# Nanobody variants against a Bacteroidota ribosome-associated protein

A methionine juts from a helix of the target, a ribosome-associated protein from Bacteroidota, offering a greasy side chain between a histidine and a run of acidic residues. What should a nanobody put against such a surface?

The target sequence: MQTIEFLLEGEYIELLKLLKAVNIAQTGGHAKMIVDDELVVRNGEVETRRRAKLVKGDVLVIDEEIEITIV

The starting nanobody: QVQLVESGGGLVQAGGSLRLSCAASGFTFSERAMGWYRQAPGKQRELVAAINTRGSADYADFVEGRFTISRGNAKNTVYLQMNSLSVEDTAVYYCATIRRLLRVNEPDYWGQGTQVTVSS

Co-folded model of the target and the binder:
């Protein structure tokens, strides 16, 4: 499993923006497809809200291949 | 056995339109994401558009709103409507199955391709 630490510079980042920022999604449309297909697990629960606000301490697992920790 | 058969290619003048079809068999079509790719001579094969099982679509930047991917699950067919074609769109267009949406650039099964030639 690939692991990524994402440094949060504000109070939160929206899920679609995070997926683009870490280059998992190349476009907003790609990010939407990933979320809509239920590939994002946030803190052990499937996250389907495209604009979910991610904060420090959140752990995402994407398609069981990539783990992202918001730091 | 997975089969993907593209059709609808041909010669078209710049500014014209074509509609590509890809008939699929040998797998559960409604459960697979699909993509259209193209390869011009001397270039790498590149994604044109992808569509997930629920109909959400994504497009390469060069499409610039000119193409539309769609799917008809009852007909096991994926489509690419191409409008406002230019010479730079000349390529062999391939239909492919996408196993993982995180890896849209690495599809697993390919069709044979259909030639699209845009004349100036």

Every structure and change in binding here is computed, and none is measured. Numbering runs sequentially along each chain and follows no antibody scheme.

That methionine is M33, and two binder loops meet over it. From CDR2, N52 and R54 bond to target D37, while D58 bonds to target T27. From CDR3, L101 and L102 cover a hydrophobic patch around target M33 and I34, V104 rests on target H30, and R100 and R103 reach the acidic stretch holding target D63 and E65. Each candidate is made from and compared with the reference, the best design so far, initially this one.

1. Would N52Y+L102I strengthen the binder's grip on the target? No, the predicted grip weakens. In the reference, N52 lies against target M33 and hydrogen-bonds to D37, while L102 nestles among target I34, I62, D63 and I66. The candidate cannot be placed reliably. A bulky ring or a reshaped hydrophobic side chain could each spoil the fit, and we cannot separate them.

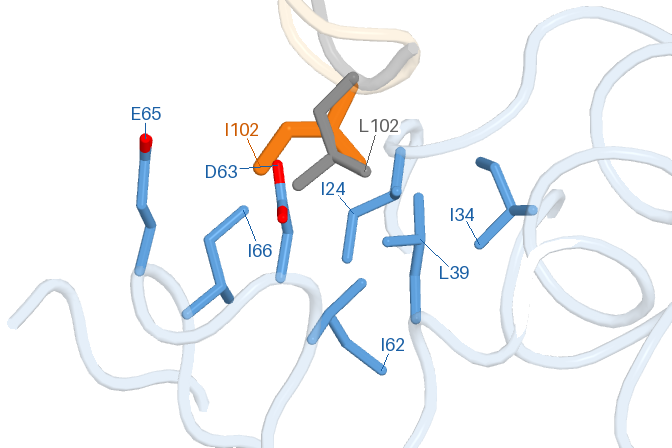
Binder L102I near target I34, I62, D63 and I66, with the old side chain gray, the new one orange and target residues blue. These views use one predicted model apiece and draw its polar contacts as dashes; the text counts only contacts that most of the models share.

2. Does L101F make this binder stickier? No, it is predicted to be less sticky. L101 fits against target M33, D37 and L39, and its backbone hydrogen-bonds to target H30. No dependable structure emerges with phenylalanine, so we can only infer that the ring is too large for this space.

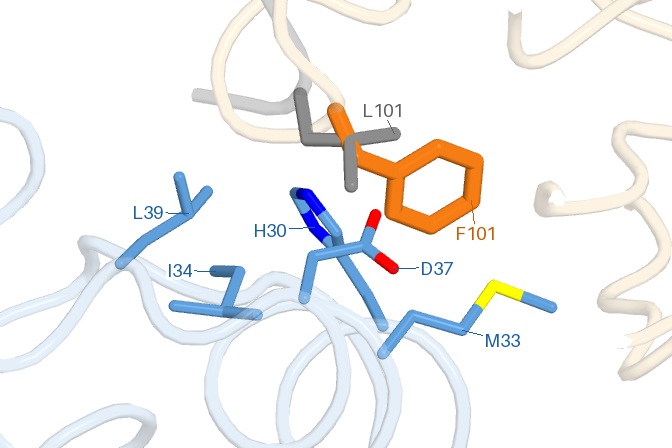
Binder L101F among target H30, M33, I34, D37 and L39.

3. Is R100S+L101F neutral for binding? No, it is computed to be detrimental. Serine removes the charge behind R100's salt bridges to target D63 and E65, and the new arrangement is uncertain. Since L101F already does harm alone, this says little about R100S.

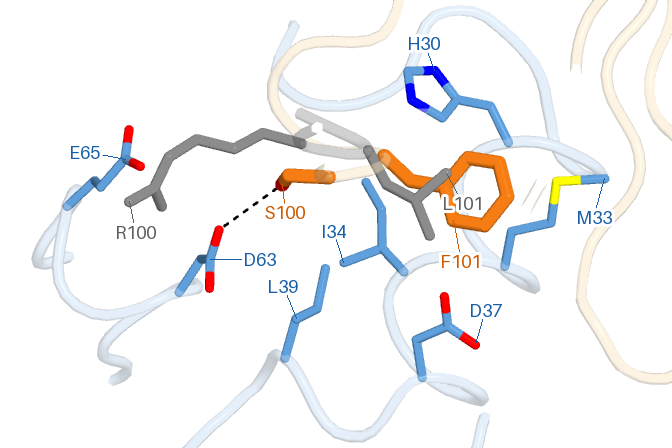
Binder R100S+L101F with target H30, M33, L39, D63 and E65.

4. With R54W+D58E, is binding increased, decreased or unchanged? Decreased, by prediction. R54 forms a salt bridge with target D37 and bonds to the backbone of D36, while binder D58 tucks against target G29, H30 and M33. Tryptophan gives up the charge and glutamate may be too long, but without a trustworthy pose either could be responsible.

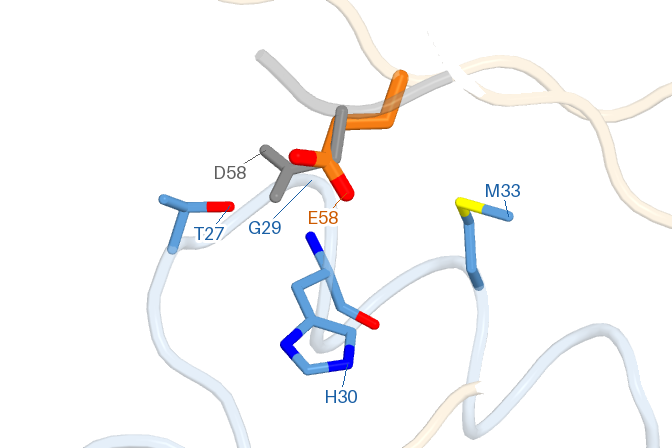
Binder D58E beside target T27, G29, H30 and M33.

5. Is L101I bad news for binding? No, the prediction is about neutral. Isoleucine keeps the backbone bond to target H30 and the packing with M33 and L39, trading D37 for I34. Elsewhere, binder R54 gains a salt bridge to target E38. An aliphatic side chain of the same size seems acceptable, but with no clear advantage the reference keeps leucine.

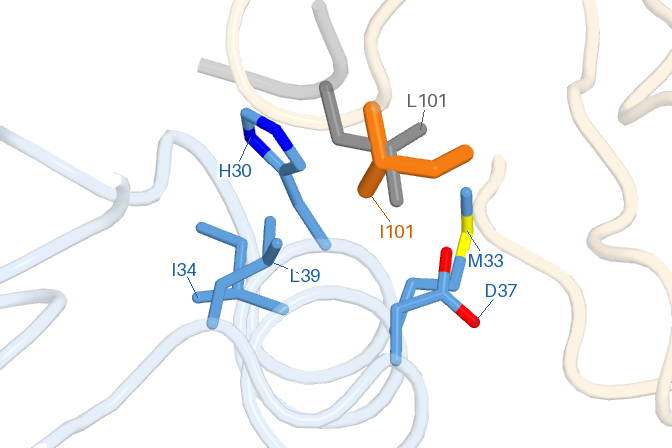
Binder L101I among target H30, M33, I34, D37 and L39.

6. Would V104N be a gain or a loss for binding? A predicted loss. Valine leans on target H30, and the asparagine version finds no convincing position on the target. A histidine ring has flat faces suited to nonpolar packing, which a small polar amide probably supplies poorly.

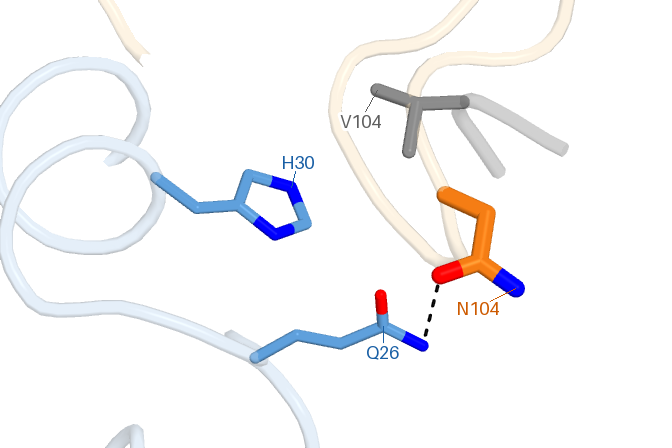
Binder V104N near target Q26 and H30.

7. Would Y59M+L101R strengthen the grip? No, the modelled grip is weaker. Y59 only grazes target T27, whereas L101 sits against hydrophobic M33 and L39 of the target. Forcing a long, charged side chain into that patch is the likelier problem, though the substitutions come together and the resulting geometry is unresolved.

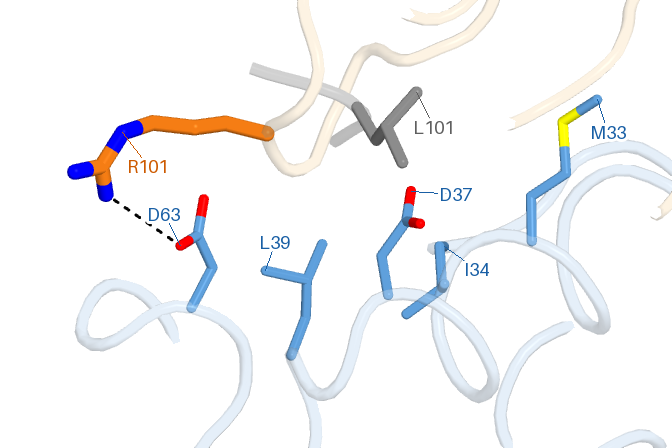
Binder L101R with target M33, I34, D37, L39 and D63.

8. Does A57T+L102F make the binder stickier? No, less sticky in the prediction. A57 just brushes target G29 and M33, while L102 fills the space by target I34, I62 and I66. Both substitutions add bulk, so crowding is plausible at either, but there is no reliable complex to show where.

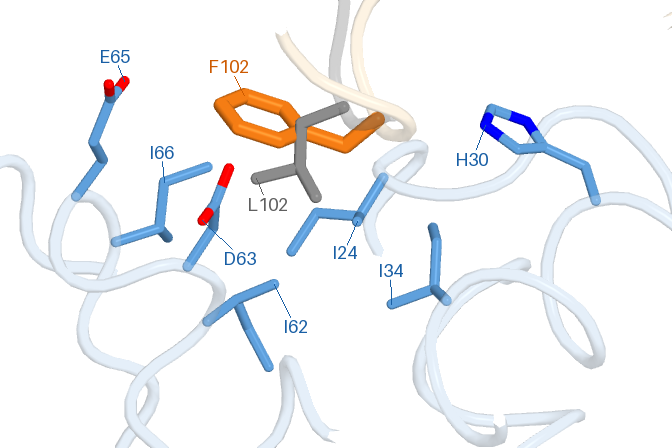
Binder L102F among target I24, I34, I62, D63 and I66.

9. Is D58Q+V104Y a neutral change? No, the predicted effect is detrimental. Glutamine lengthens and neutralizes the side chain that bonds to target T27, and tyrosine puts a large ring where valine meets target H30. How this candidate would sit is unclear, and neither substitution can be singled out.

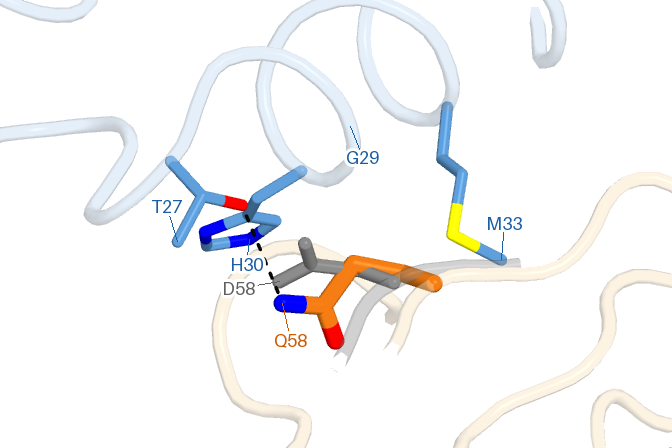
Binder D58Q beside target T27, G29, H30 and M33.

10. Does R103I leave binding increased, decreased or unchanged? Decreased, as computed. R103 makes a salt bridge with target E65, which isoleucine has no charge to replace. Although the new pose is doubtful, this lone substitution suggests that the pairing matters.

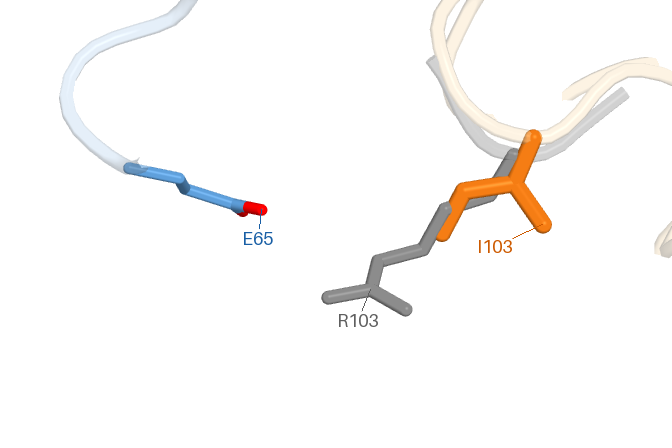
Binder R103I with target E65.

11. Frankly, is V104L bad news? No, good news: predicted binding rises. Leucine rests on target H30 as valine does, and its longer reach may cover the ring better. Elsewhere, binder R54 gains a salt bridge to target E38, while binder N52 loses its bond to target D37 and binder D58 its contact with target M33. These mixed shifts do not settle the cause. V104L joins the reference.

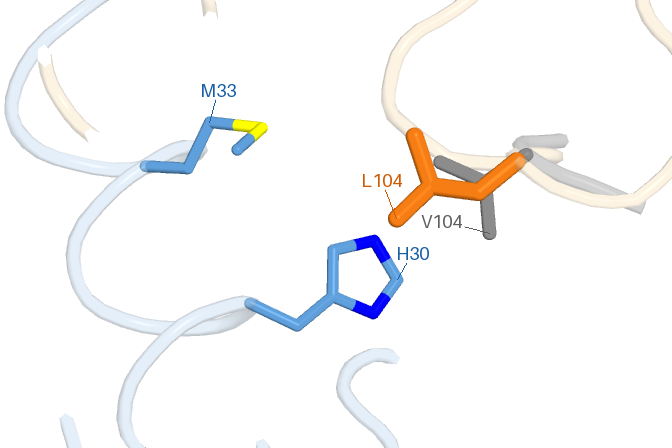
Binder V104L near target H30 and M33.

12. Would S56G+D58Y be a gain or a loss? A large predicted loss. In the current reference, S56 touches target M33 and hydrogen-bonds to D36, whereas glycine merely skims M33. Binder D58 bonds to target T27 and the backbone of H30, whereas tyrosine lies against T27, H30 and M33 without those bonds. Extra packing apparently cannot make up for the polar anchoring lost across the pair.

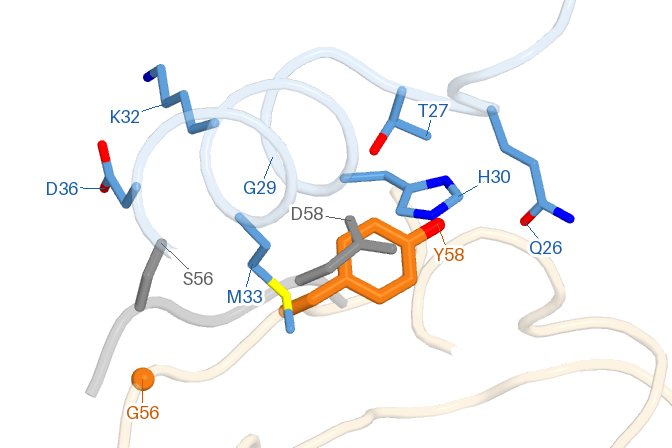
Binder S56G+D58Y with target T27, G29, H30, M33 and D36.

13. Would D58S+R103N tighten the binder's hold? No, it is expected to loosen it. Serine preserves aspartate's bonds to target T27 and the H30 backbone, along with the packing at G29 and H30. Asparagine loses the salt bridge to target E65 and finds no lasting partner. That points toward binder position 103, in line with candidate 10, although losing aspartate's charge may also cost something.

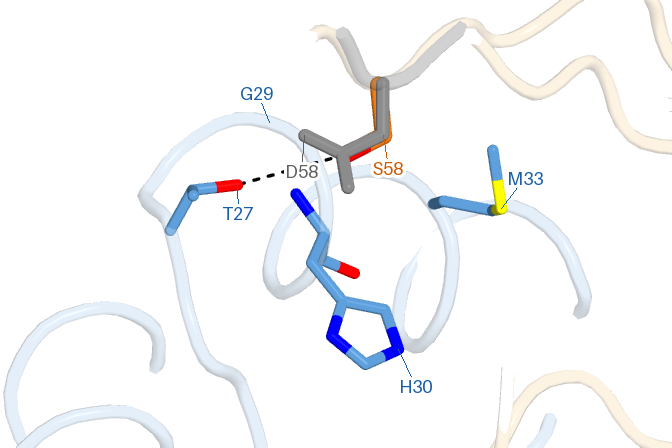
Binder D58S beside target T27, G29, H30 and M33.

14. Does T53R make the binder stickier? Yes, it is predicted to be stickier. Threonine offers target D37 only a hydrogen bond. Arginine lies along that residue, bonds to its backbone and forms a salt bridge with its carboxylate. A long, positive side chain appears well matched to this acidic end of the helix, and T53R is carried forward.

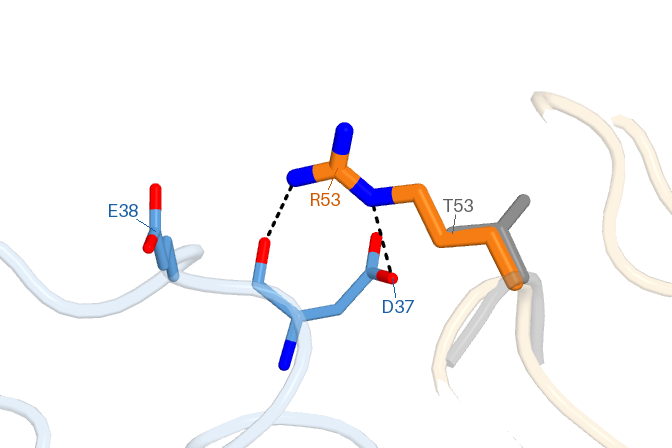
Binder T53R next to target D37 and E38.

15. Is L102V neutral as far as binding goes? No, it is detrimental in the prediction. Leucine here contacts target I34, I62 and D63. Valine keeps I34 and D63 and picks up I24, but loses I62. Being shorter and branched closer to the backbone, it probably fills this hydrophobic hollow less well.

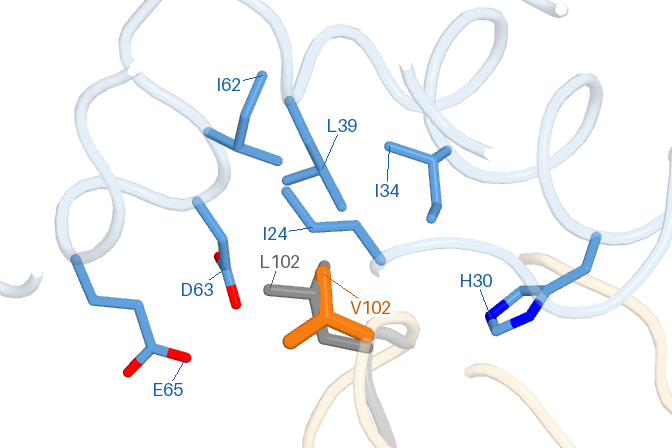
Binder L102V among target I24, I34, I62 and D63.

16. How should we classify binding after D58R: increased, decreased or unchanged? Sharply decreased, by prediction. Aspartate bonds to target T27 and sits close against G29 and H30, while the arginine version yields no credible pose. The start of a helix exposes backbone NH groups that welcome small hydrogen-bond acceptors, so arginine is probably mismatched in both size and charge.

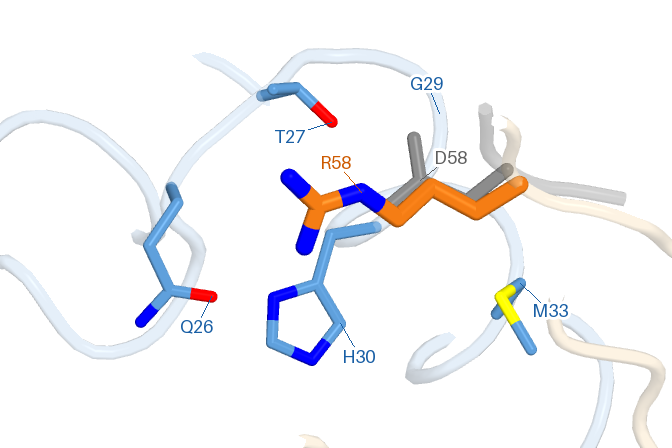
Binder D58R with target Q26, T27, G29, H30 and M33.

17. Is R53Y+S56T bad news for binding? Yes, predicted binding suffers. Tyrosine still touches target D37 but lacks arginine's salt bridge and backbone bond. Threonine retains serine's contacts with target M33 and D36 and adds K32, while binder N52 loses a bond to the target's M33 backbone. The missing arginine is the natural suspect, though it is not tested alone here.

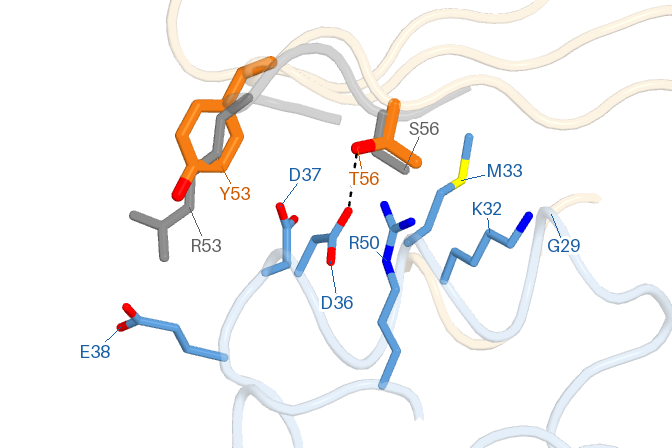
Binder R53Y+S56T with target K32, M33, D36 and D37.

18. Would R54Y+R100S be a gain or a loss? A predicted gain. R54 bonds to the target's D36 backbone and forms a salt bridge with E38; tyrosine instead spreads across D36, D37 and E38 and hydrogen-bonds to E38. Serine gives up R100's salt bridges to target D63 and E65 and hardly reaches either. Meanwhile, binder N52 regains its bond to target D37, and binder L102 adds contact with target E65. The ring's broad contact may help, or serine may let CDR3 settle, but neither can take sole credit. Both enter the reference.

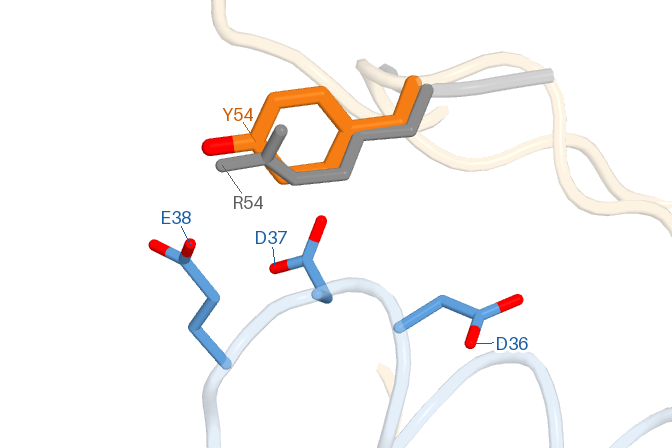
Binder R54Y against target D36, D37 and E38.

The best design overall is candidate 18, which carries T53R+R54Y+R100S+V104L and is predicted to bind far better than the start, with a confidently modelled interface.

Its sequence: QVQLVESGGGLVQAGGSLRLSCAASGFTFSERAMGWYRQAPGKQRELVAAINRYGSADYADFVEGRFTISRGNAKNTVYLQMNSLSVEDTAVYYCATIRSLLRLNEPDYWGQGTQVTVSS

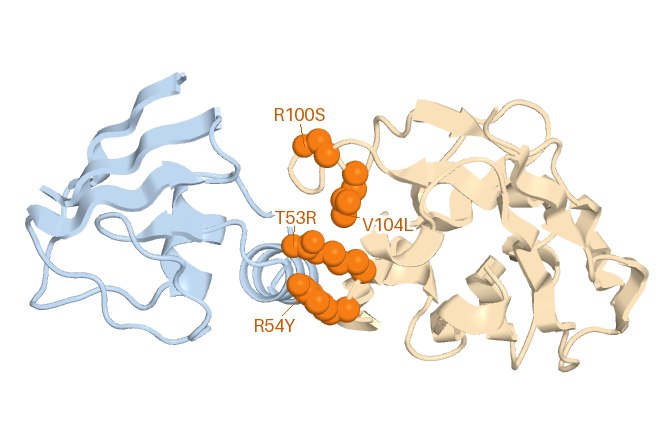
The whole final complex, with the target pale blue, the binder pale orange and the side chains that differ from the start as orange spheres.

So what does this target want from a binder? In CDR3, the predictions favor aliphatic side chains of leucine's size: leucine or isoleucine at 101 against target M33 and L39, leucine at 102 against target I34 and I62, and leucine at 104 on target H30. They also favor arginine at 103, paired with target E65. Not every salt bridge is needed, since position 100 can be serine, at least alongside Y54.

In CDR2, the predictions favor polar contacts along the helix, around the spot where binder A50 and N52 cover target M33. Binder N52 and R53 engage target D37, Y54 lies over target D36 to E38, S56 bonds to target D36, and the short acceptor D58 holds target T27 and the H30 backbone.

What should we avoid? Single substitutions are predicted to weaken binding when they put arginine at binder position 58, phenylalanine at 101, valine at 102, isoleucine at 103 or asparagine at 104. Paired substitutions add less certain warnings against other long side chains at 58, a charge at 101, and giving up the polar bonds at 53 or 56.